Nanobody design against a SUKH-3 domain protein

The target is a SUKH-3 domain containing protein from Actinomycetes.

Target sequence: MASRFGRLPDGWTLARVAQVAMAEDAALMPLHTPVLLDGTPVQPSLIIQVGGLCVVREDGYLVGGMDDSGVISCWASYGDDLADVLRGL

Starting nanobody, numbered sequentially along its chain: EVQLVESGGGLVQAGGSLRLFCAASGFTVSSYYMAWLRQAPGKRREWVALITRRGNTFYAKSVKDRFTISRDNAKNTVSLQMNSLKPEDTAIYFCAKLSKSAASSYDSWGQGTQVTVSS

The two are predicted to dock like this:
């Protein structure tokens, strides 16, 4: 049975995600949340909401934002290192 | 009280330029991710540009290389320089302050400023 949520990489917690991004908190989003990359649906393996932004793993990490309808639109790609993505925020 | 006031909109010919301004009060713009959004008639509000607290910038594909978001910390303002405007850019443009909490994406946005691009 598929998980409703993805898993953070080894050694990561939501608290560490929030700390590195300098956000108040972070949360996992359900994997069925609609995610678009340049208008094209993608299938994420992890969705993190942090500081008003969404960090999404598909192949590598993407950054995007959620609109009023609950759809995440991603506009940047950042390779495979979660720490590098969060530090760029 | 947090306030965001957009200005600089107007009517412009295709290929022209406009610069939008967002004056913020009640908070420091450099302490938040700040964004420009837009909404065309009958369409959903969409992301246009974002500037992070560290000053990194991101753009929707449709405006990349034509629009530039910037921040003036001394004036507590965010700007959007819009070049090579197209009729498809016609919309109300909103300045938004993003949440620091995972519970929501946006804390506040202004009333918007209309940009109309004629062919």
């Amino acid at each position: 049975m598929a998980s409703r949520f993805g898993r953070l990489p080894d050694g990561w917690t939501l608290a560490r995600v929030a700390q590195v991004a300098m956000a108040e908190d972070a949360a996992l989003m359900p994997l069925h949340t609609p995610v678009l990359l340049d208008g094209t649906p993608v299938q994420p393996s992890l969705i993190i909401q942090v500081g008003g932004l969404c960090v999404v793993r598909e192949d590598g990490y993407l950054v995007g934002g959620m609109d009023d309808s609950g759809v995440i639109s991603c506009w940047a790609s950042y390779g495979d290192d979660l720490a590098d993505v969060l530090r760029g925020l | 009280e947090v306030q965001l006031v957009e200005s600089g909109g107007g009517l412009v010919q295709a290929g022209g330029s406009l610069r939008l301004f967002c004056a913020a009060s009640g908070f420091t713009v450099s302490s938040y991710y700040m964004a420009w959004l837009r909404q065309a008639p009958g369409k959903r509000r969409e992301w246009v540009a974002l500037i992070t607290r560290r000053g990194n910038t991101f753009y929707a594909k449709s405006v990349k290389d034509r629009f530039t978001i910037s921040r003036d910390n001394a004036k507590n303002t965010v700007s959007l320089q819009m070049n090579s405007l197209k009729p498809e850019d016609t919309a109300i443009y909103f300045c938004a302050k993003l949440s620091k909490s995972a519970a929501s994406s946006y804390d506040s946005w202004g009333q918007g400023t209309q940009v109309t691009v004629s062919s």

All structures and binding effects described here are computed predictions, not measurements.

1. What happens when the binder takes three replacements, Tyr33 to Gly in CDR1 and Ser99 to Pro and Ser101 to Thr in CDR3? Result: They are expected to help, and this design becomes the baseline. Gly33 gives up the tyrosine's packing against target Gly51, Leu53 and Leu89. Pro99, lacking a backbone NH, rests against target Gly52 where serine made a backbone hydrogen bond. Thr101 now bonds to that glycine's backbone and touches target Glu24. Proline may steady the loop, but the three effects cannot be separated here.

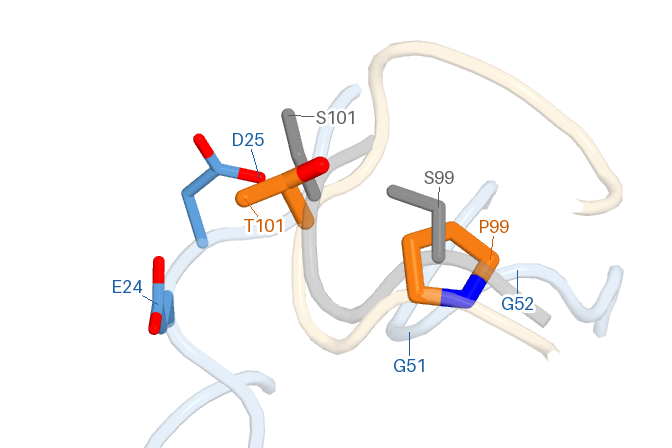
Ser101 to Thr and Ser99 to Pro, with old side chains gray, new ones orange, and target Glu24, Asp25, Gly51 and Gly52 blue. These views use one predicted model apiece and draw its polar contacts as dashes; only those that persist from model to model count as bonds in the text.

2. How does the binder fare with Thr52 to Tyr and Arg54 to Glu in CDR2, plus Tyr106 to Arg in CDR3? Result: The set is expected to hurt greatly, and the baseline stays. No reliable binding arrangement emerges. In the baseline, Thr52 and Arg54 hydrogen-bond to the target backbone at Gly88 and Arg87, respectively, while Tyr106 has no consistent partner. Carbonyls at the end of a helix generally suit arginine better than glutamate, which offers one possible explanation.

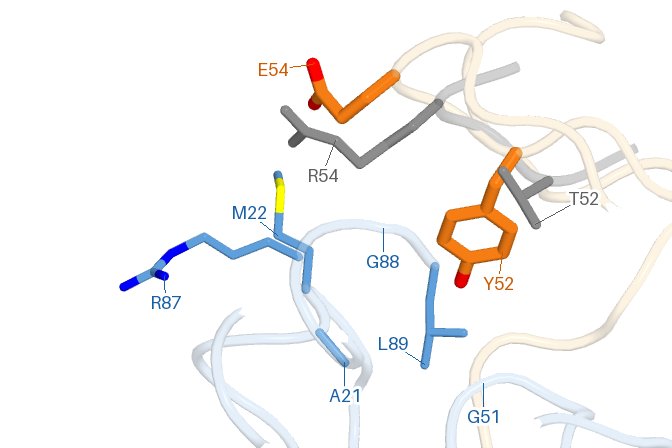
Thr52 to Tyr and Arg54 to Glu, with target Met22, Arg87, Gly88 and Leu89.

3. What about Thr101 to Gly and Ala102 to Ser, neighbors in CDR3? Result: This pair is expected to hurt and is dropped. Ser102 keeps alanine's contacts and adds a hydrogen bond to target Asp25. Gly101 retains the backbone bond to target Gly52 but loses the packing on target Glu24. Glycine's flexibility may cost more than the added bond repays.

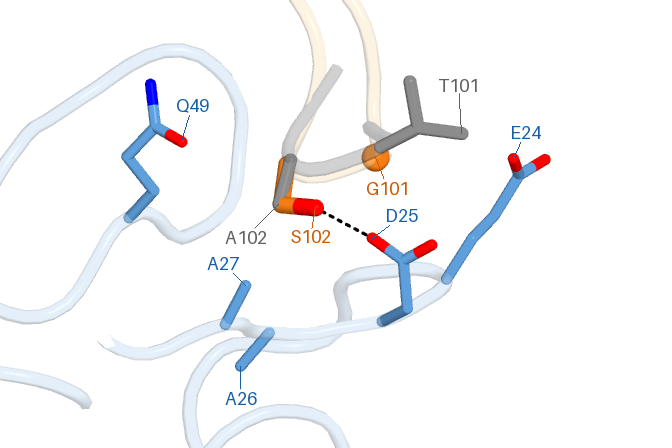
Ala102 to Ser and Thr101 to Gly, with target Glu24, Asp25, Ala26 and Gln49.

4. What follows from replacing two positive residues, Arg54 to Met in CDR2 and Lys100 to Tyr in CDR3? Result: Together they are expected to hurt, so neither is kept. Met54 lies against target Gly88 and Leu89 but cannot supply arginine's hydrogen bond to the backbone of target Arg87. Tyr100 preserves the backbone bond to target Glu24 without lysine's packing there. Either loss could matter.

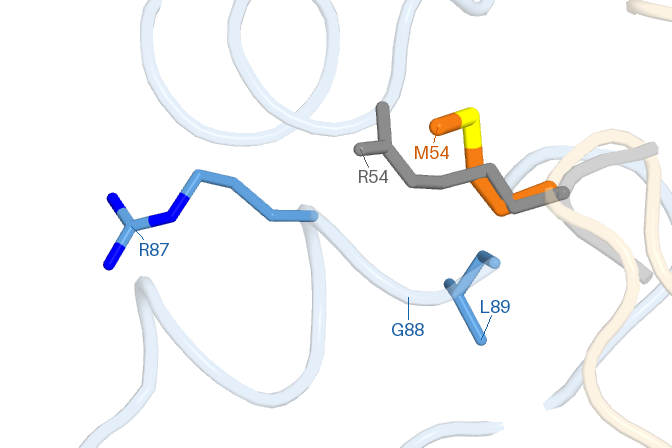
Arg54 to Met, with target Arg87, Gly88 and Leu89.

5. How do Leu50 to Pro in CDR2 and Ser105 to Asn in CDR3 affect the design? Result: They are expected to help greatly, and both enter the baseline. Pro50 meets target Leu53 and Trp75, as leucine did. Asn105 keeps the bond to the backbone of target Met66 and adds packing there. The binder's framework Trp47 gains contact with target Leu53 and Met66, although some hydrogen bonds elsewhere disappear. A closer fit against the target's hydrophobic strands may outweigh those losses.

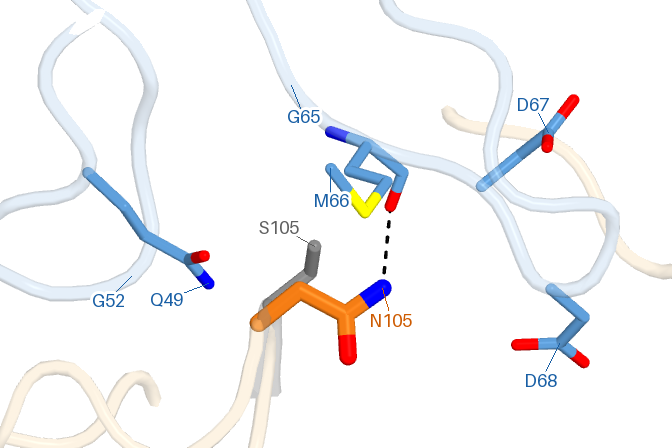
Ser105 to Asn, with target Gln49, Gly65, Met66 and Asp67.

6. What does Leu98 to Ser do on its own in CDR3? Result: This replacement is expected to hurt badly and is discarded. Leu98 sits against target Leu53, whereas serine only grazes target Gly52. Binder Trp47 also loses its packing on target Met66, and binder Ser104 its backbone bond to target Gln49. Leucine's nonpolar bulk appears to support the surrounding interface as well as its own contact.

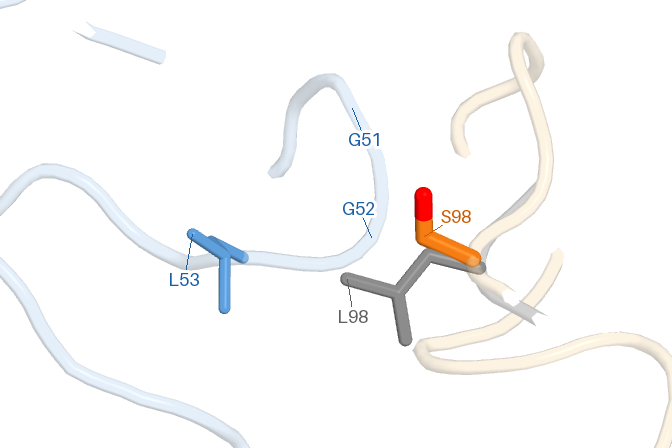
Leu98 to Ser, with target Gly51, Gly52 and Leu53.

7. What if a CDR3 side chain grows, with Ala102 to Trp? Result: Predicted binding is about the same, and alanine stays. Tryptophan keeps the contacts along target Asp25, Ala26 and Ala27 and adds packing and a backbone bond to target Gln49. Meanwhile, binder Trp47 loses packing on target Met66, and binder Thr52 its bond to target Gly88. There is room for the ring, but gains and losses may cancel.

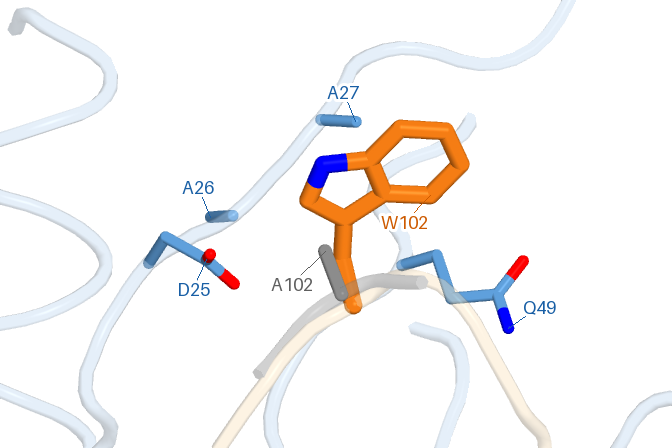
Ala102 to Trp, with target Asp25, Ala26, Ala27 and Gln49.

8. How does CDR2 respond to Pro50 to Phe and Arg53 to Met? Result: The pair is expected to hurt severely, leaving the baseline in place. Both positions keep their partners, target Leu53 and Trp75 for Phe50 and target Met22 for Met53. The losses lie in the binder's framework: Arg45 gives up its salt bridge to target Asp68, and Trp47 its bond and packing with target Met66. The larger ring at 50 may hold the framework away, though Met53 could contribute.

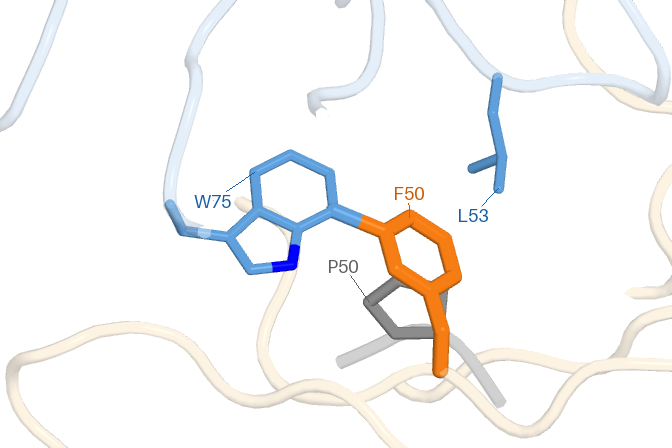
Pro50 to Phe, with target Leu53 and Trp75.

9. And Arg53 to Trp with Asn56 to Gln, also in CDR2? Result: Little change is expected, and the baseline stands. Trp53 still touches target Met22 and adds a hydrogen bond to the backbone of target Leu89. The longer Gln56 bonds to target Tyr78 in place of the backbone of target Gly88. This edge of the interface seems to accept alternative contacts, at least in this combination.

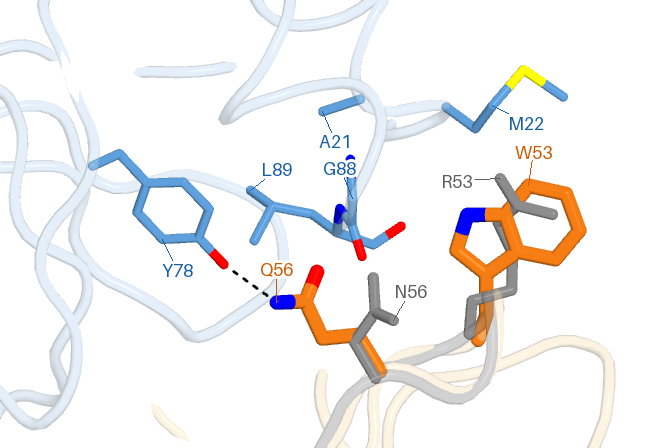
Arg53 to Trp and Asn56 to Gln, with target Met22, Tyr78, Gly88 and Leu89.

10. What comes of Asn56 to Asp and Tyr59 to Leu in CDR2, with Tyr106 to Asp in CDR3? Result: These are expected to hurt greatly, and none is retained. Asp56 switches from target Gly88 to Tyr78, and position 59 only brushes target Trp75 either way. Asp106 loses the hydrogen bond that tyrosine now makes to target Asp68, and the two acids may repel. Binder Trp47 and Pro50 also lose packing on target Met66 and Leu53, respectively.

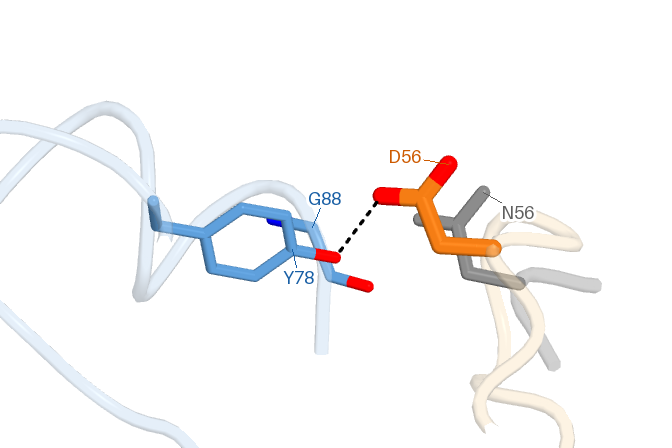
Asn56 to Asp, with target Tyr78 and Gly88.

11. What happens when Arg54 to Glu in CDR2 accompanies Pro99 to Tyr and Ser104 to Gln in CDR3? Result: The combination is expected to hurt severely and is set aside. The binder cannot be placed with confidence, so its new contacts are unknown. In the baseline, Arg54 engages target Arg87 and Gly88, Pro99 touches target Gly52, and the Ser104 backbone bonds to target Gln49. Sharing Glu54 with design 2 casts suspicion on that acid without isolating it.

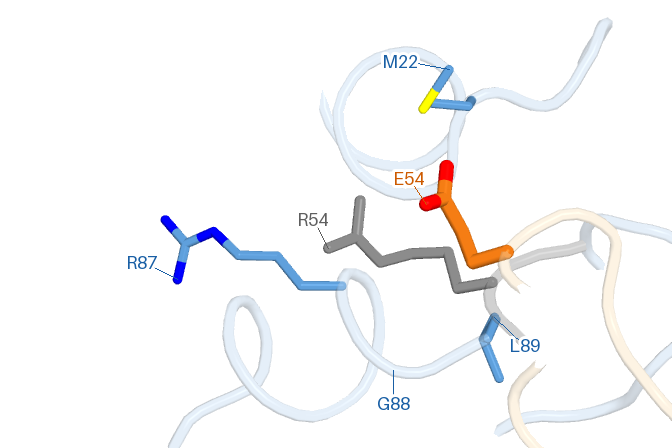
Arg54 to Glu, with target Met22, Arg87, Gly88 and Leu89.

12. What does a large aromatic residue bring to CDR3 in Asn105 to Trp? Result: It is expected to make little difference and is not adopted. Tryptophan trades the bond to the backbone of target Met66 for broad packing across target Met29, Gln49, Gly52, Cys54 and Met66. Binder Arg45 loses its salt bridge to target Asp68, and the contacts of binder Ala102 rearrange. These shifts may offset the wider coverage.

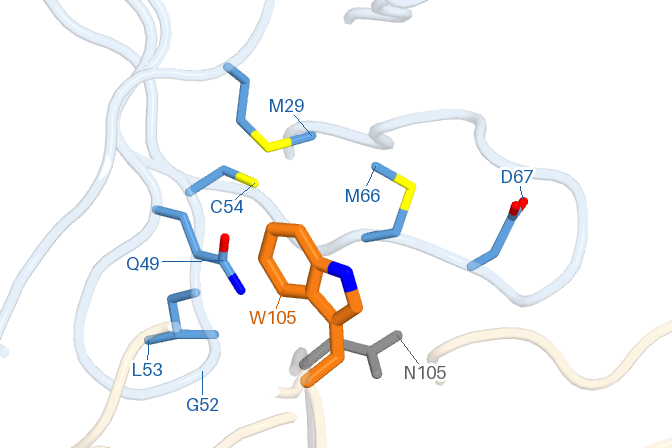
Asn105 to Trp, with target Met29, Gln49, Gly52, Cys54 and Met66.

13. How much does one methyl group matter in CDR3, with Thr101 to Ser? Result: Expected binding is essentially unchanged, and threonine remains. Thr101 packs against target Glu24, while serine only skims target Glu24 and Asp25. That packing appears dispensable here, which hints that the gain in design 1 owes more to its other replacements.

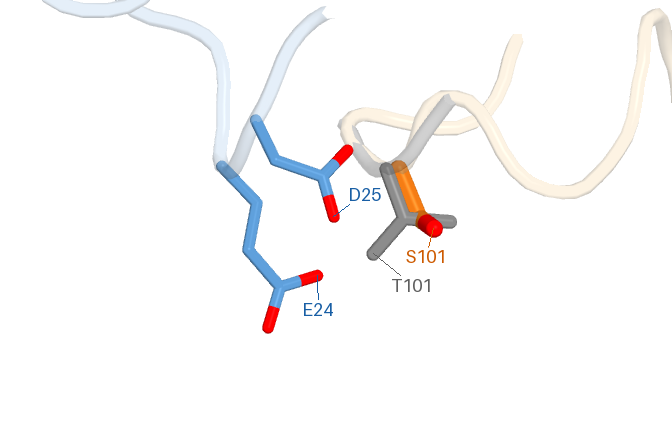
Thr101 to Ser, with target Glu24 and Asp25.

14. What about introducing opposite charges, Asn56 to Asp in CDR2 and Pro99 to Arg in CDR3? Result: Doing so is expected to hurt badly, and the baseline holds. Asp56 again exchanges target Gly88 for Tyr78, while Arg99 makes a backbone bond to target Gly52 in place of proline's packing. The binder's Arg45 salt bridge disappears, along with some packing by Trp47 and Pro50. Gln56 makes the same exchange in design 9 without a net penalty, so the negative charge or a looser CDR3 seems a likelier cause.

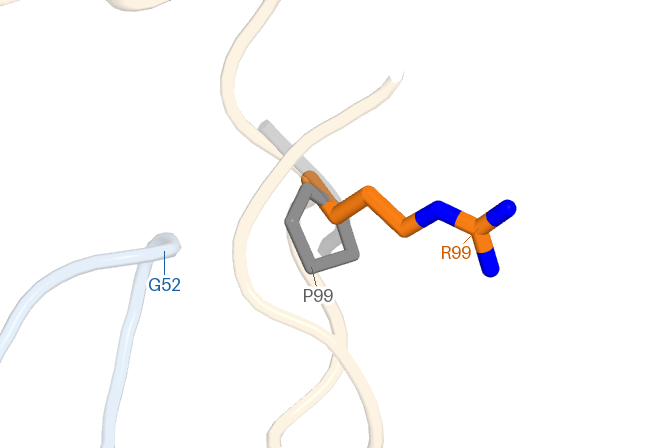
Pro99 to Arg, with target Gly52.

15. Where do Phe58 to Ile in CDR2 and Lys100 to Leu and Asn105 to Lys in CDR3 lead? Result: They are expected to hurt greatly and are not carried forward. Ile58 keeps target Val63 and Trp75, adding a backbone bond to the latter, but loses target Ala76 and Tyr78. Leu100 loses the backbone bonds to target Glu24 and Asp25, and Lys105 the hold on target Met66. The whole binder shifts and sheds framework contacts, so the cause is hard to assign.

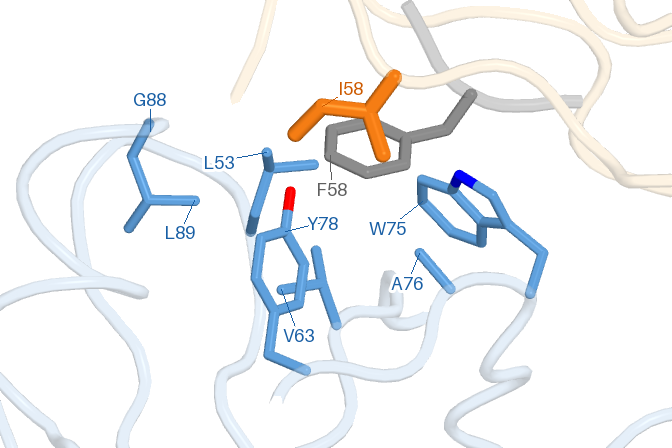
Phe58 to Ile, with target Val63, Trp75, Ala76 and Tyr78.

16. What if Asn105 to Ser restores the starting residue at this CDR3 position? Result: The reversal is expected to help and gives a new baseline. Serine keeps the bond to the backbone of target Met66 without asparagine's packing, and binder Thr52 loses its bond to target Gly88. These contacts do not explain the gain. However, this design differs from design 1 only by Leu50 to Pro, so proline earns the credit for the advance in design 5.

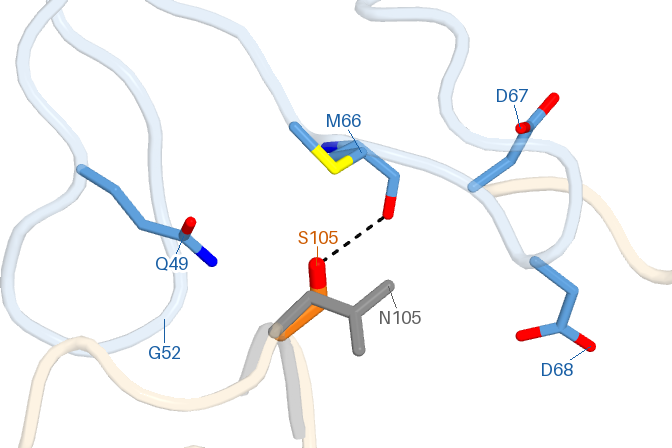
Asn105 to Ser, with target Gln49, Met66, Asp67 and Asp68.

17. How does CDR2 take Thr52 to Ala, Arg54 to Lys and Tyr59 to Arg? Result: The three are expected to hurt, and the baseline is kept. Ala52 still meets target Leu89, and position 59 remains marginal. In this baseline, Arg54 bonds to the target backbone at Val20, Leu86, Arg87 and Leu89; lysine keeps only the Arg87 bond. Binder Pro50 also loses target Leu53. Positive charge alone may not substitute for arginine's broad array of hydrogen-bond donors.

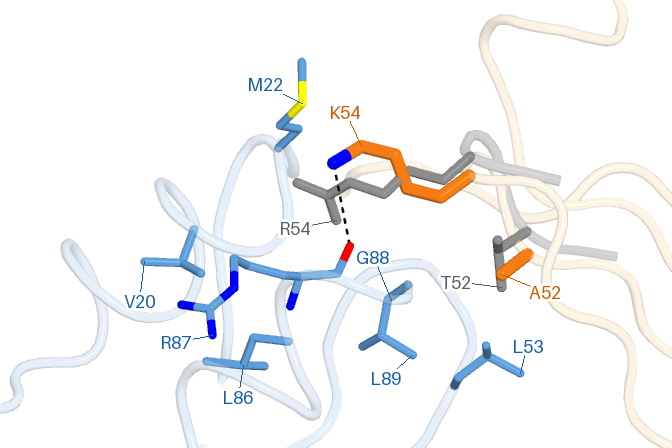
Arg54 to Lys and Thr52 to Ala, with target Val20, Leu86, Arg87 and Leu89.

The best overall is design 16, predicted to bind far better than the start, with a confidently modelled interface. It carries Tyr33 to Gly, Leu50 to Pro, Ser99 to Pro and Ser101 to Thr.

Final sequence: EVQLVESGGGLVQAGGSLRLFCAASGFTVSSYGMAWLRQAPGKRREWVAPITRRGNTFYAKSVKDRFTISRDNAKNTVSLQMNSLKPEDTAIYFCAKLPKTAASSYDSWGQGTQVTVSS

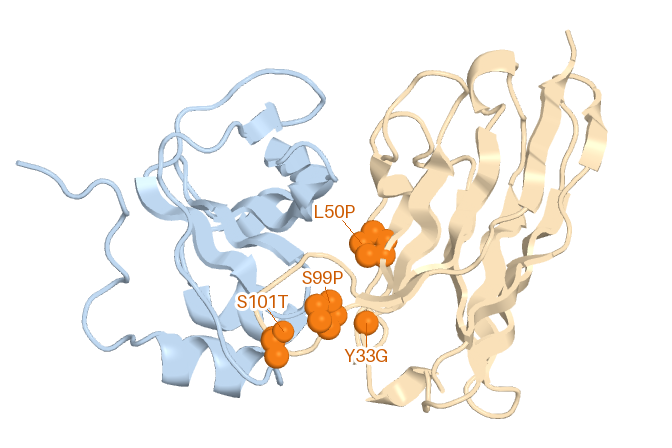
The final complex, with the target pale blue, the binder pale orange and side chains that differ from the start as orange spheres.

What, then, does this target want from a binder? The predictions favor close nonpolar packing on the target strands around Leu53, Met66 and Trp75, supplied by binder Trp47, Pro50, Phe58 and Leu98. The clearest evidence supports compact proline at 50 and hydrophobic leucine at 98. Beside this patch, binder Arg45 and Tyr106 engage target Asp68, and small, polar serine is preferred at binder position 105.

At the target's helix ends, the predictions favor binder Arg54 donating hydrogen bonds to the backbone. Every design replacing it fares worse, though always with other replacements present. Along the target loop at Glu24 and Asp25, CDR3 bonds through its backbone, and serine at 101 or tryptophan at 102 changes little.

The predictions argue against serine at binder position 98 and, less certainly because the replacements come in groups, against phenylalanine at 50, acids at 54, 56 or 106, and giving up Phe58 or Pro99. Extra bulk at 102 or 105 adds local contacts but no expected benefit.